The binder, a nanobody, covers a mostly helical surface of a four-helix bundle copper-binding protein from Persephonella sp., where nonpolar side chains lie among glutamates and lysines beside a connecting loop. All structures and binding outcomes described here are computational predictions, and none comes from an experiment.

Target sequence: MSKKLKFGLINLIFFKLSFAQSISELQIKYQKLACKILEKSYQTCFEASQRLNIFKDSDGCNELSLEILSATVEEYKKTDKAFMELAKRASIVCFKACMGDDEVLNNIRNECNTR

Starting nanobody: EVQLVESGGGLVQPGGSLRLSCAASGVSFSRSIVGWFRQAPGKGREFVATHLGGSSGGRTNYADSVKGRFTISRDNAGNSVYLQMNSLRAEDTAVYYCLFLRLPIGPTDPKSAYWGQGTQVTVSS

Co-folded model of the target and the binder:
Amino acid sequence: MSKKLKFGLINLIFFKLSFAQSISELQIKYQKLACKILEKSYQTCFEASQRLNIFKDSDGCNELSLEILSATVEEYKKTDKAFMELAKRASIVCFKACMGDDEVLNNIRNECNTR
Amino acid sequence: EVQLVESGGGLVQPGGSLRLSCAASGVSFSRSIVGWFRQAPGKGREFVATHLGGSSGGRTNYADSVKGRFTISRDNAGNSVYLQMNSLRAEDTAVYYCLFLRLPIGPTDPKSAYWGQGTQVTVSS
Repeated sequence: MSKKLKFGLINLIFFKLSFAQSISELQIKYQKLACKILEKSYQTCFEASQRLNIFKDSDGCNELSLEILSATVEEYKKTDKAFMELAKRASIVCFKACMGDDEVLNNIRNECNTR
Repeated sequence: EVQLVESGGGLVQPGGSLRLSCAASGVSFSRSIVGWFRQAPGKGREFVATHLGGSSGGRTNYADSVKGRFTISRDNAGNSVYLQMNSLRAEDTAVYYCLFLRLPIGPTDPKSAYWGQGTQVTVSS
């Protein structure tokens, strides 16, 4: 195997490893953003319902959750499929927090802290 | 920095009317719950009225004790929220606080709720 061929193979392997590290870093950044969005959605909707007593029933909590969906989309100006699924999940977290579901926060923190 | 300034409180006879105003700076009302809470002497703050902004068409919520007598409205262009209080009763006597609750999914501010300094409403014969 010539030195030029071995050197080309080494550079190709290094390029693949560097590319894989860049993808991993992007996935980590996305996961951190997703976790912040979900935790903030929980905190906002828990505050509105459980602490401030603004919303009394599932109809009010549903309307609040739809506003969280809209606010998330407007805040980040993103419409790709993965982000829209995240915004929908934030809306669901909001609804559960509004209805007094304490378990949803624990689930979010377990998912986010173990990654 | 978010600042909320209430005005329009005062002394009024039972059956009278007042209009409270709250002007906000450092924030946009377009993505927020805005509203009014009140605190009578020796009691906790109680919910009065809120206006849920954004895409929902501006849903309003009222405490049962004020339905039909109080009307909340907002002016997003002027960053202001109002409470029209009609048919005032002695039990409406309280300090009224403007509330701004962010609907934030933005990461930078840990606060969800901001309060004004309060404006006194006294309903007395």

Residues are numbered sequentially along each chain, not by an antibody scheme. Initially, the binder's CDR1 reaches target Glu74, its CDR2 lies over Glu63, Leu64 and Glu67, and its CDR3 spans the helices from Lys36 to Tyr76. Framework aromatics cover target Leu52 and Ile54.

Versus the starting design, the variant with G54S, S56P, L101F and I105L is probably an equally good binder. In CDR3, Phe101 extends leucine's contact with target Ala48 to Thr44, Glu47 and Leu52, but Leu105 loses isoleucine's hold on target Thr72 and Tyr76. These effects may cancel, while the CDR2 replacements contribute little contact. The starting design is retained.

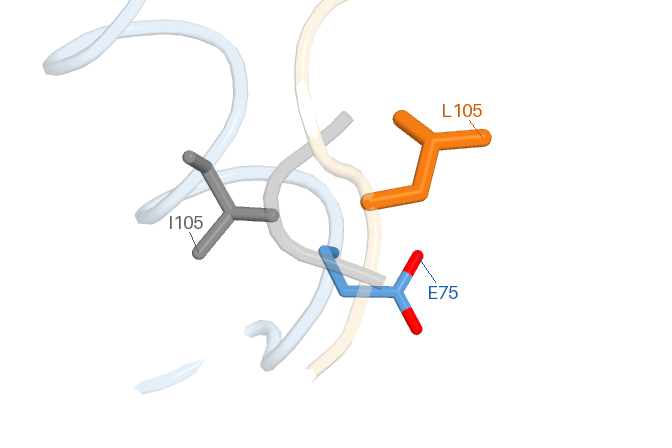
I105L near target Glu75, with the old binder laid onto the new pose, the old side chain gray, the new one orange and target residues blue. Here and below, any dashes link polar atoms that lie close in one sampled model; the description keeps to bonds found in a majority of the models.

The R31H and I105L form is predicted to perform better than the starting design. Where binder Arg31 only rests against target Glu74, histidine hydrogen-bonds to Glu67 and Glu74 and touches Ser70 and Ala71. Binder Leu105 shifts from target Thr72 and Tyr76 to Lys40. A compact polar ring plausibly suits the space between the glutamates, although its effect is not isolated. This becomes the best design so far.

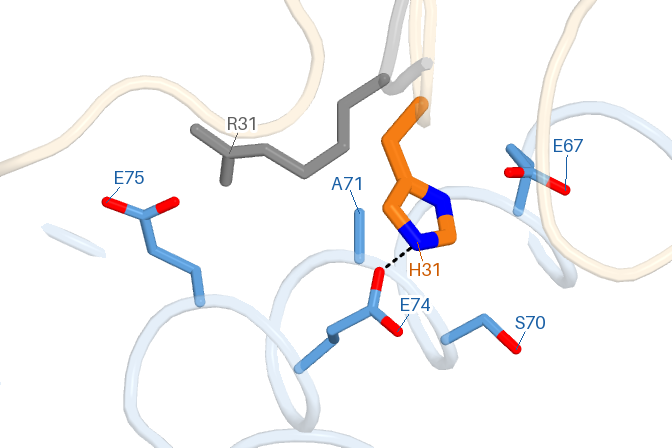
R31H with target Glu67, Ser70, Ala71, Glu74 and Glu75.

Predicted affinity for the T50Y and L52N variant goes down. Binder Tyr50 keeps threonine's contact with target Ile54, adds Phe55 and hydrogen-bonds to Glu63. Binder Asn52 also bonds to Glu63, but gives up leucine's contacts with Leu64 and Glu67. The new bonds may not repay the lost nonpolar cover, and both replacements are dropped.

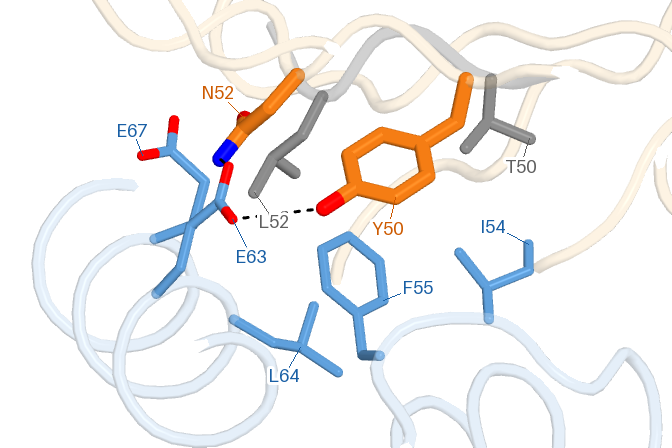
L52N and T50Y with target Ile54, Phe55, Glu63, Leu64 and Glu67.

The computed outcome of L101F with S112N is improved engagement of the target. Binder Phe101 again spreads beyond target Ala48 to Thr44, Glu47 and Leu52, while Asn112 exchanges serine's hydrogen bond to target Glu47 for one to Thr44. Broader coverage of this helix may explain the gain, and both replacements are carried forward.

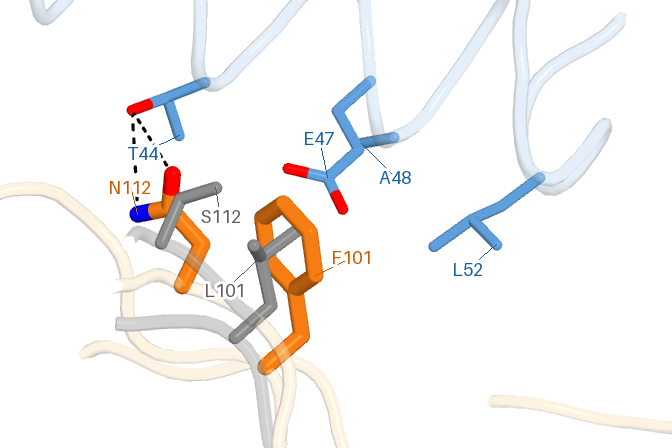
L101F and S112N with target Thr44, Glu47, Ala48 and Leu52.

Versus the best design so far, the T108D and A113D variant probably binds equally well. Binder position 108 makes no lasting contact as either residue. Asp113 forms a salt bridge with target Arg51, whereas alanine only grazes Glu47. An exposed ion pair may gain little over contact with water, and neither replacement is kept.

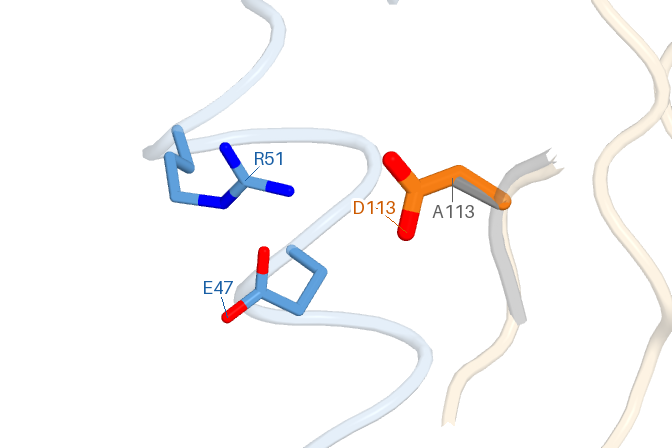
A113D with target Glu47 and Arg51.

The I33V and P104T form is expected to perform on a par with the best design so far. Binder Val33 preserves isoleucine's contacts with target Ile54 and Phe55, so a slightly smaller branched side chain appears sufficient. Binder position 104 stays marginal, brushing target Lys40 and Glu75 instead of Ile68 and Ala71. The pair is not adopted.

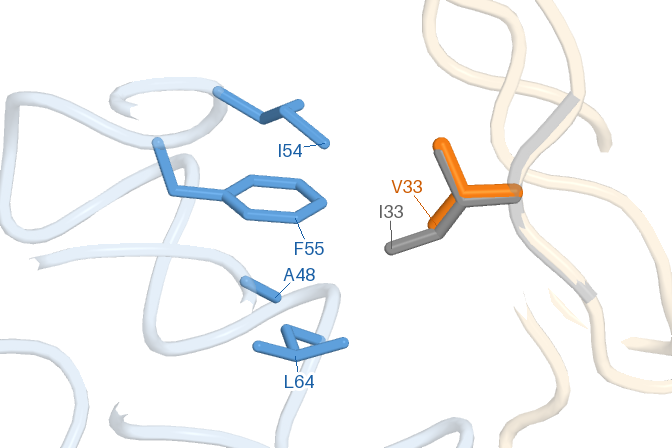
I33V with target Ala48, Ile54, Phe55 and Leu64.

With I33F, L52N, F101M and G106K, predicted affinity falls sharply. Binder Asn52 abandons target Leu64 and Glu67, Met101 no longer reaches target Leu52, and Phe33 finds no new partner. Binder Lys106 gains a salt bridge with target Glu75 but loses glycine's backbone hydrogen bond to Lys40. Reduced nonpolar contact is a plausible cause, and the variant is discarded.

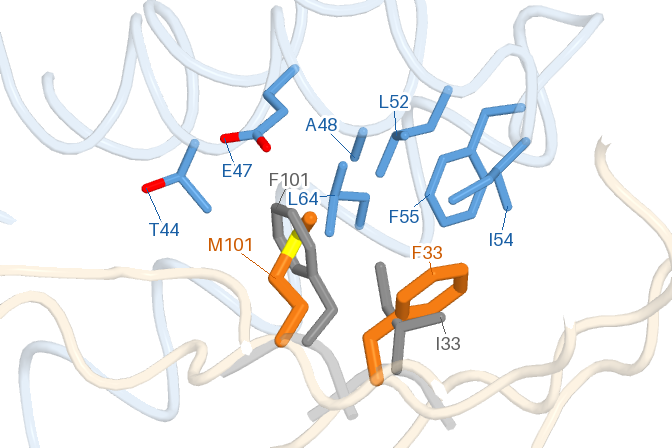
F101M and I33F with target Thr44, Glu47, Ala48, Leu52, Ile54, Phe55 and Leu64.

The modelled outcome of L105I with P107F is essentially no change. Binder Leu105 has no stable contact in the current model, whereas isoleucine meets target Ile37, Lys40, Ser41 and Ile68 and makes a backbone hydrogen bond to Tyr76. Binder Phe107, however, loses proline's contact with target Lys36 and only skims Tyr76. Gain and loss may balance, and the best design so far stands.

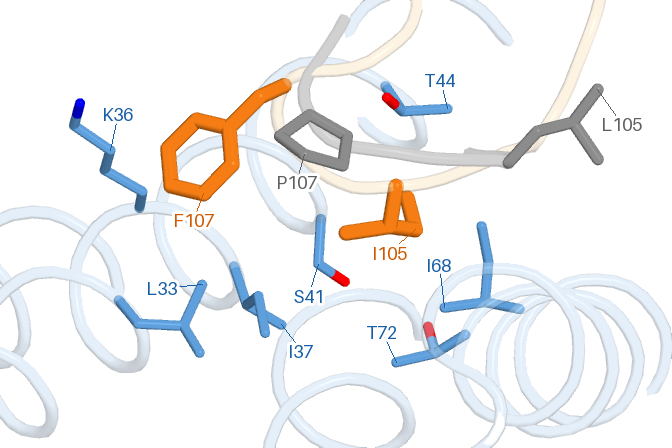
L105I and P107F with target Leu33, Lys36, Ile37, Ser41, Thr44, Ile68 and Thr72, the old binder laid onto the new pose.

The variant with G54S, F101L, P104S and N112Q probably binds as well as the best design so far. Binder Leu101 retreats to target Ala48, while Gln112 preserves the hydrogen bond to Thr44 and adds contact with Lys40. Both new serines remain peripheral. Binder Leu105 settles against target Ile37, Ser41 and Ile68, perhaps compensating for the missing ring. Nothing is carried forward, but Phe101 appears dispensable in this setting.

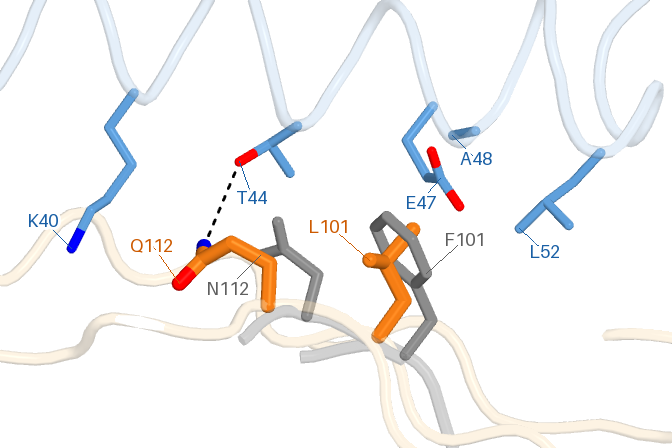
F101L and N112Q with target Lys40, Thr44, Glu47, Ala48 and Leu52.

The L52Y and A113H form is predicted to perform far worse than the best design so far. Binder Tyr52 touches target Phe55 and hydrogen-bonds to Glu63 but, like asparagine, leaves Leu64 and Glu67. Binder His113 lies closer against target Glu47 than alanine does. The recurring loss suggests that leucine's shape matters at binder position 52, and the pair is set aside.

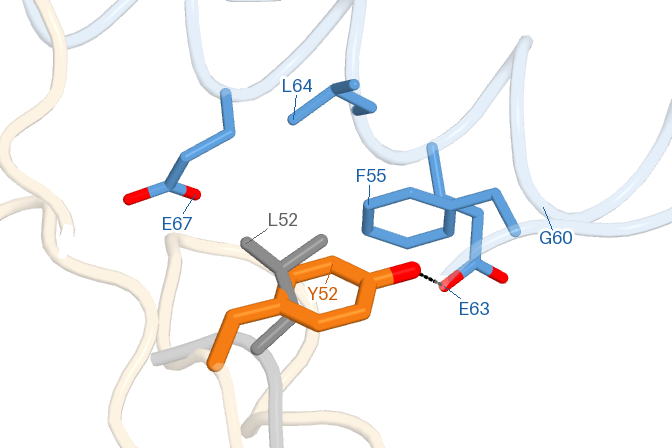
L52Y with target Phe55, Gly60, Glu63, Leu64 and Glu67.

Predicted affinity for the R59Y and N112S variant drops steeply. Binder Tyr59 retains arginine's contacts with target Gly60 and Glu63 and adds Phe55, but cannot form its salt bridge with Asp57. Binder Ser112 loses the hydrogen bond to target Thr44. Removing a positive charge from this acidic patch may be costly, though either replacement could be responsible. Neither is kept.

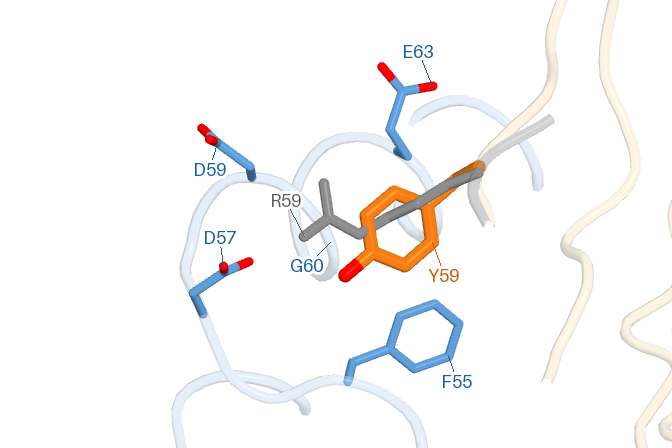
R59Y with target Phe55, Asp57, Asp59, Gly60 and Glu63.

The computed outcome of H31F with I33W is a large loss of engagement. Binder Phe31 still touches target Ala71 and Glu74 but cannot make histidine's hydrogen bonds to the glutamates. Trp33 leaves target Ile54 and reaches Ala48 and Leu64, from which binder Leu52 and Leu103 lose contact. The bulky indole may crowd its neighbours away from Leu64. The variant is rejected.

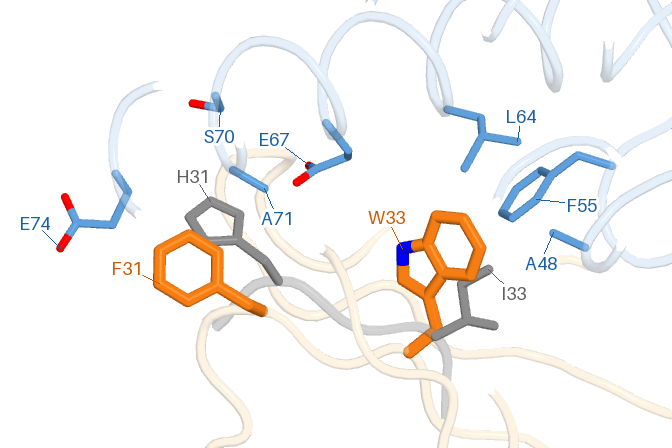
I33W and H31F with target Ala48, Phe55, Leu64, Glu67, Ser70, Ala71 and Glu74.

Versus the best design so far, the variant with P104S, G106D, D109L and A113D is probably the stronger binder. Binder Ser104 hydrogen-bonds to target Glu75, where proline only grazes Ile68 and Ala71, and Leu105 nestles against target Ile37, Ser41 and Ile68. Leu109 preserves the backbone bond to target Lys40, while Asp106 loses glycine's. Asp106 and Asp113 sit near the like charges of target Glu75 and Glu47, so the contacts explain the gain only partly. CDR3 may be better seated overall, and all four replacements are carried forward.

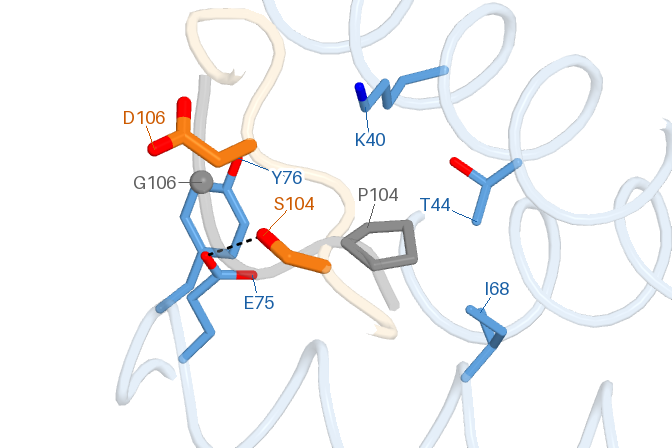
P104S and G106D with target Lys40, Thr44, Ile68, Glu75 and Tyr76.

The S55I and L105Y form is expected to perform worse than this new best design. Binder position 55 stays clear of the target. Tyr105 reaches target Ala90, Ser91 and Cys94, but surrenders leucine's contacts with Ile37 and Lys40 and its backbone hydrogen bonds to Glu75 and Tyr76. The longer side chain may displace the loop's backbone, and the pair is dropped.

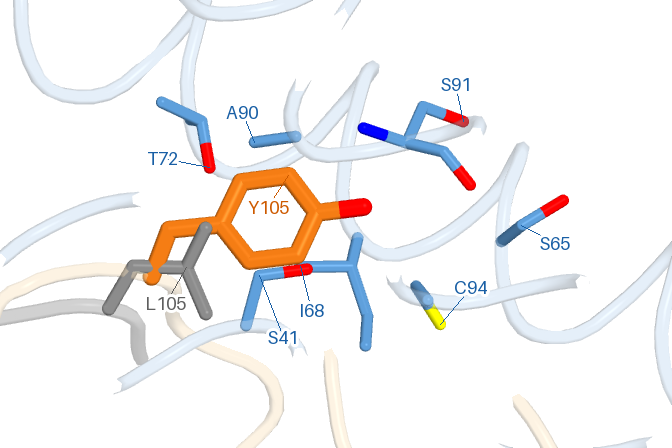
L105Y with target Ser41, Ser65, Ile68, Thr72, Ala90, Ser91 and Cys94.

Predicted affinity for the L105F and P107M variant declines. Binder Phe105 keeps most of leucine's partners but loses target Ile37 and the backbone bond to Tyr76. Met107 adds Ile37 to proline's contact with Lys36, while binder Leu109 loses its bond to target Lys40. A ring at 105 again appears to fit less well, although removing proline may also loosen the loop. Neither replacement is adopted.

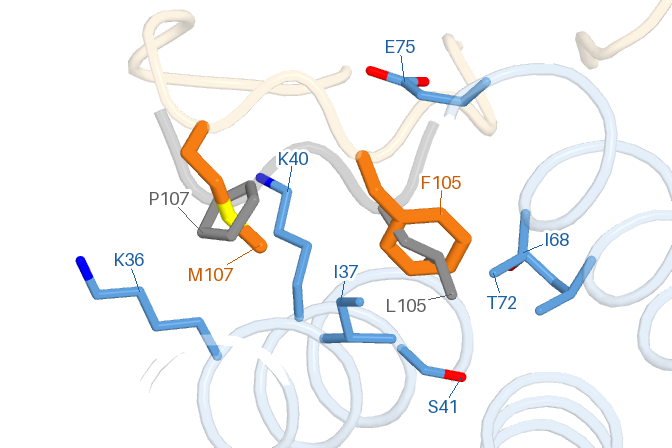
L105F and P107M with target Lys36, Ile37, Lys40, Ser41, Ile68, Thr72 and Glu75.

The modelled outcome of L103Y, S104N, D106F and L109F is much weaker engagement. Binder Tyr103 hydrogen-bonds to target Glu67 but leaves Leu64, and binder His31 loses its own bond to Glu67, suggesting competition. Asn104 lacks serine's hydrogen bond to target Glu75. Phe106 removes a like-charge pairing and lies against target Glu75 and Tyr76, and Phe109 keeps the backbone bond to Lys40, yet these apparently do not compensate. The variant is discarded.

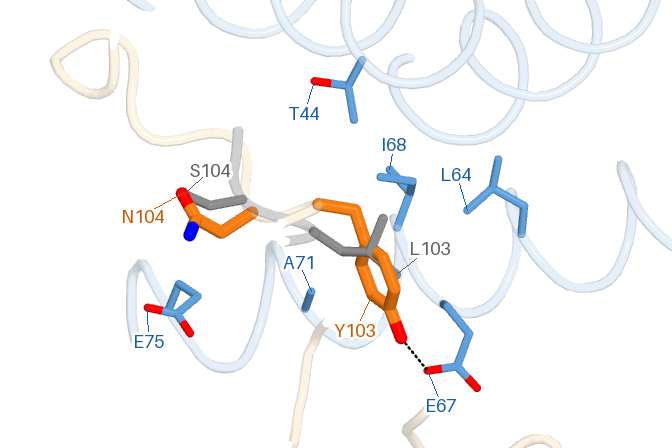
L103Y and S104N with target Thr44, Leu64, Glu67, Ile68, Ala71 and Glu75.

The best design overall carries R31H, L101F, P104S, I105L, G106D, D109L, S112N and A113D. It is predicted to bind far better than the starting nanobody, with a confidently modelled interface.

Final nanobody: EVQLVESGGGLVQPGGSLRLSCAASGVSFSHSIVGWFRQAPGKGREFVATHLGGSSGGRTNYADSVKGRFTISRDNAGNSVYLQMNSLRAEDTAVYYCLFFRLSLDPTLPKNDYWGQGTQVTVSS

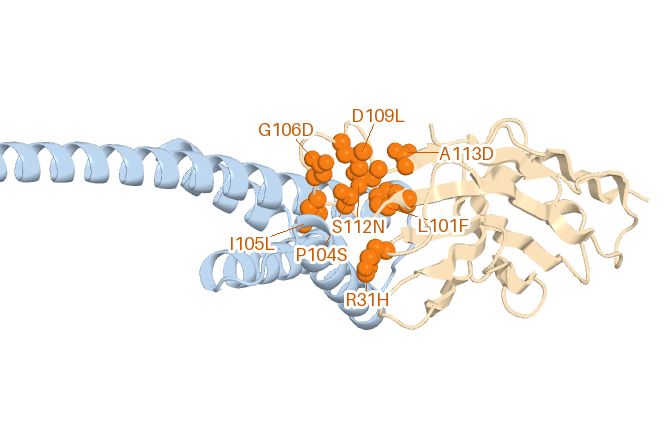
The whole final complex, with the target pale blue, the binder pale orange and side chains that differ from the start as orange spheres.

Because the replacements come in groups, preferences at single positions remain inferences. The predictions favor a core of moderately sized aliphatic side chains: binder Leu52 and Leu103 over target Leu64, isoleucine or valine at 33 against target Ile54 and Phe55, and leucine, or perhaps isoleucine, at 105 between target Ile37 and Ile68. Binder Phe101 covers the helix around target Ala48, though leucine can serve, and framework Phe37, Phe47 and Trp115 shield target Leu52 and Ile54.

Around this core, the predictions favor polar partners: binder His31 between target Glu67 and Glu74, Arg59 by target Asp57 and Glu63, Ser104 at target Glu75, and an amide at 112 near target Lys40 and Thr44. They disfavor aromatic rings at binder positions 33, 52, 103 and 105, asparagine at 52, and loss of the polar groups at 31 or the charge at 59. Above all, they favor keeping target Leu64 covered, since variants that trade this contact for a new hydrogen bond or salt bridge consistently fare worse.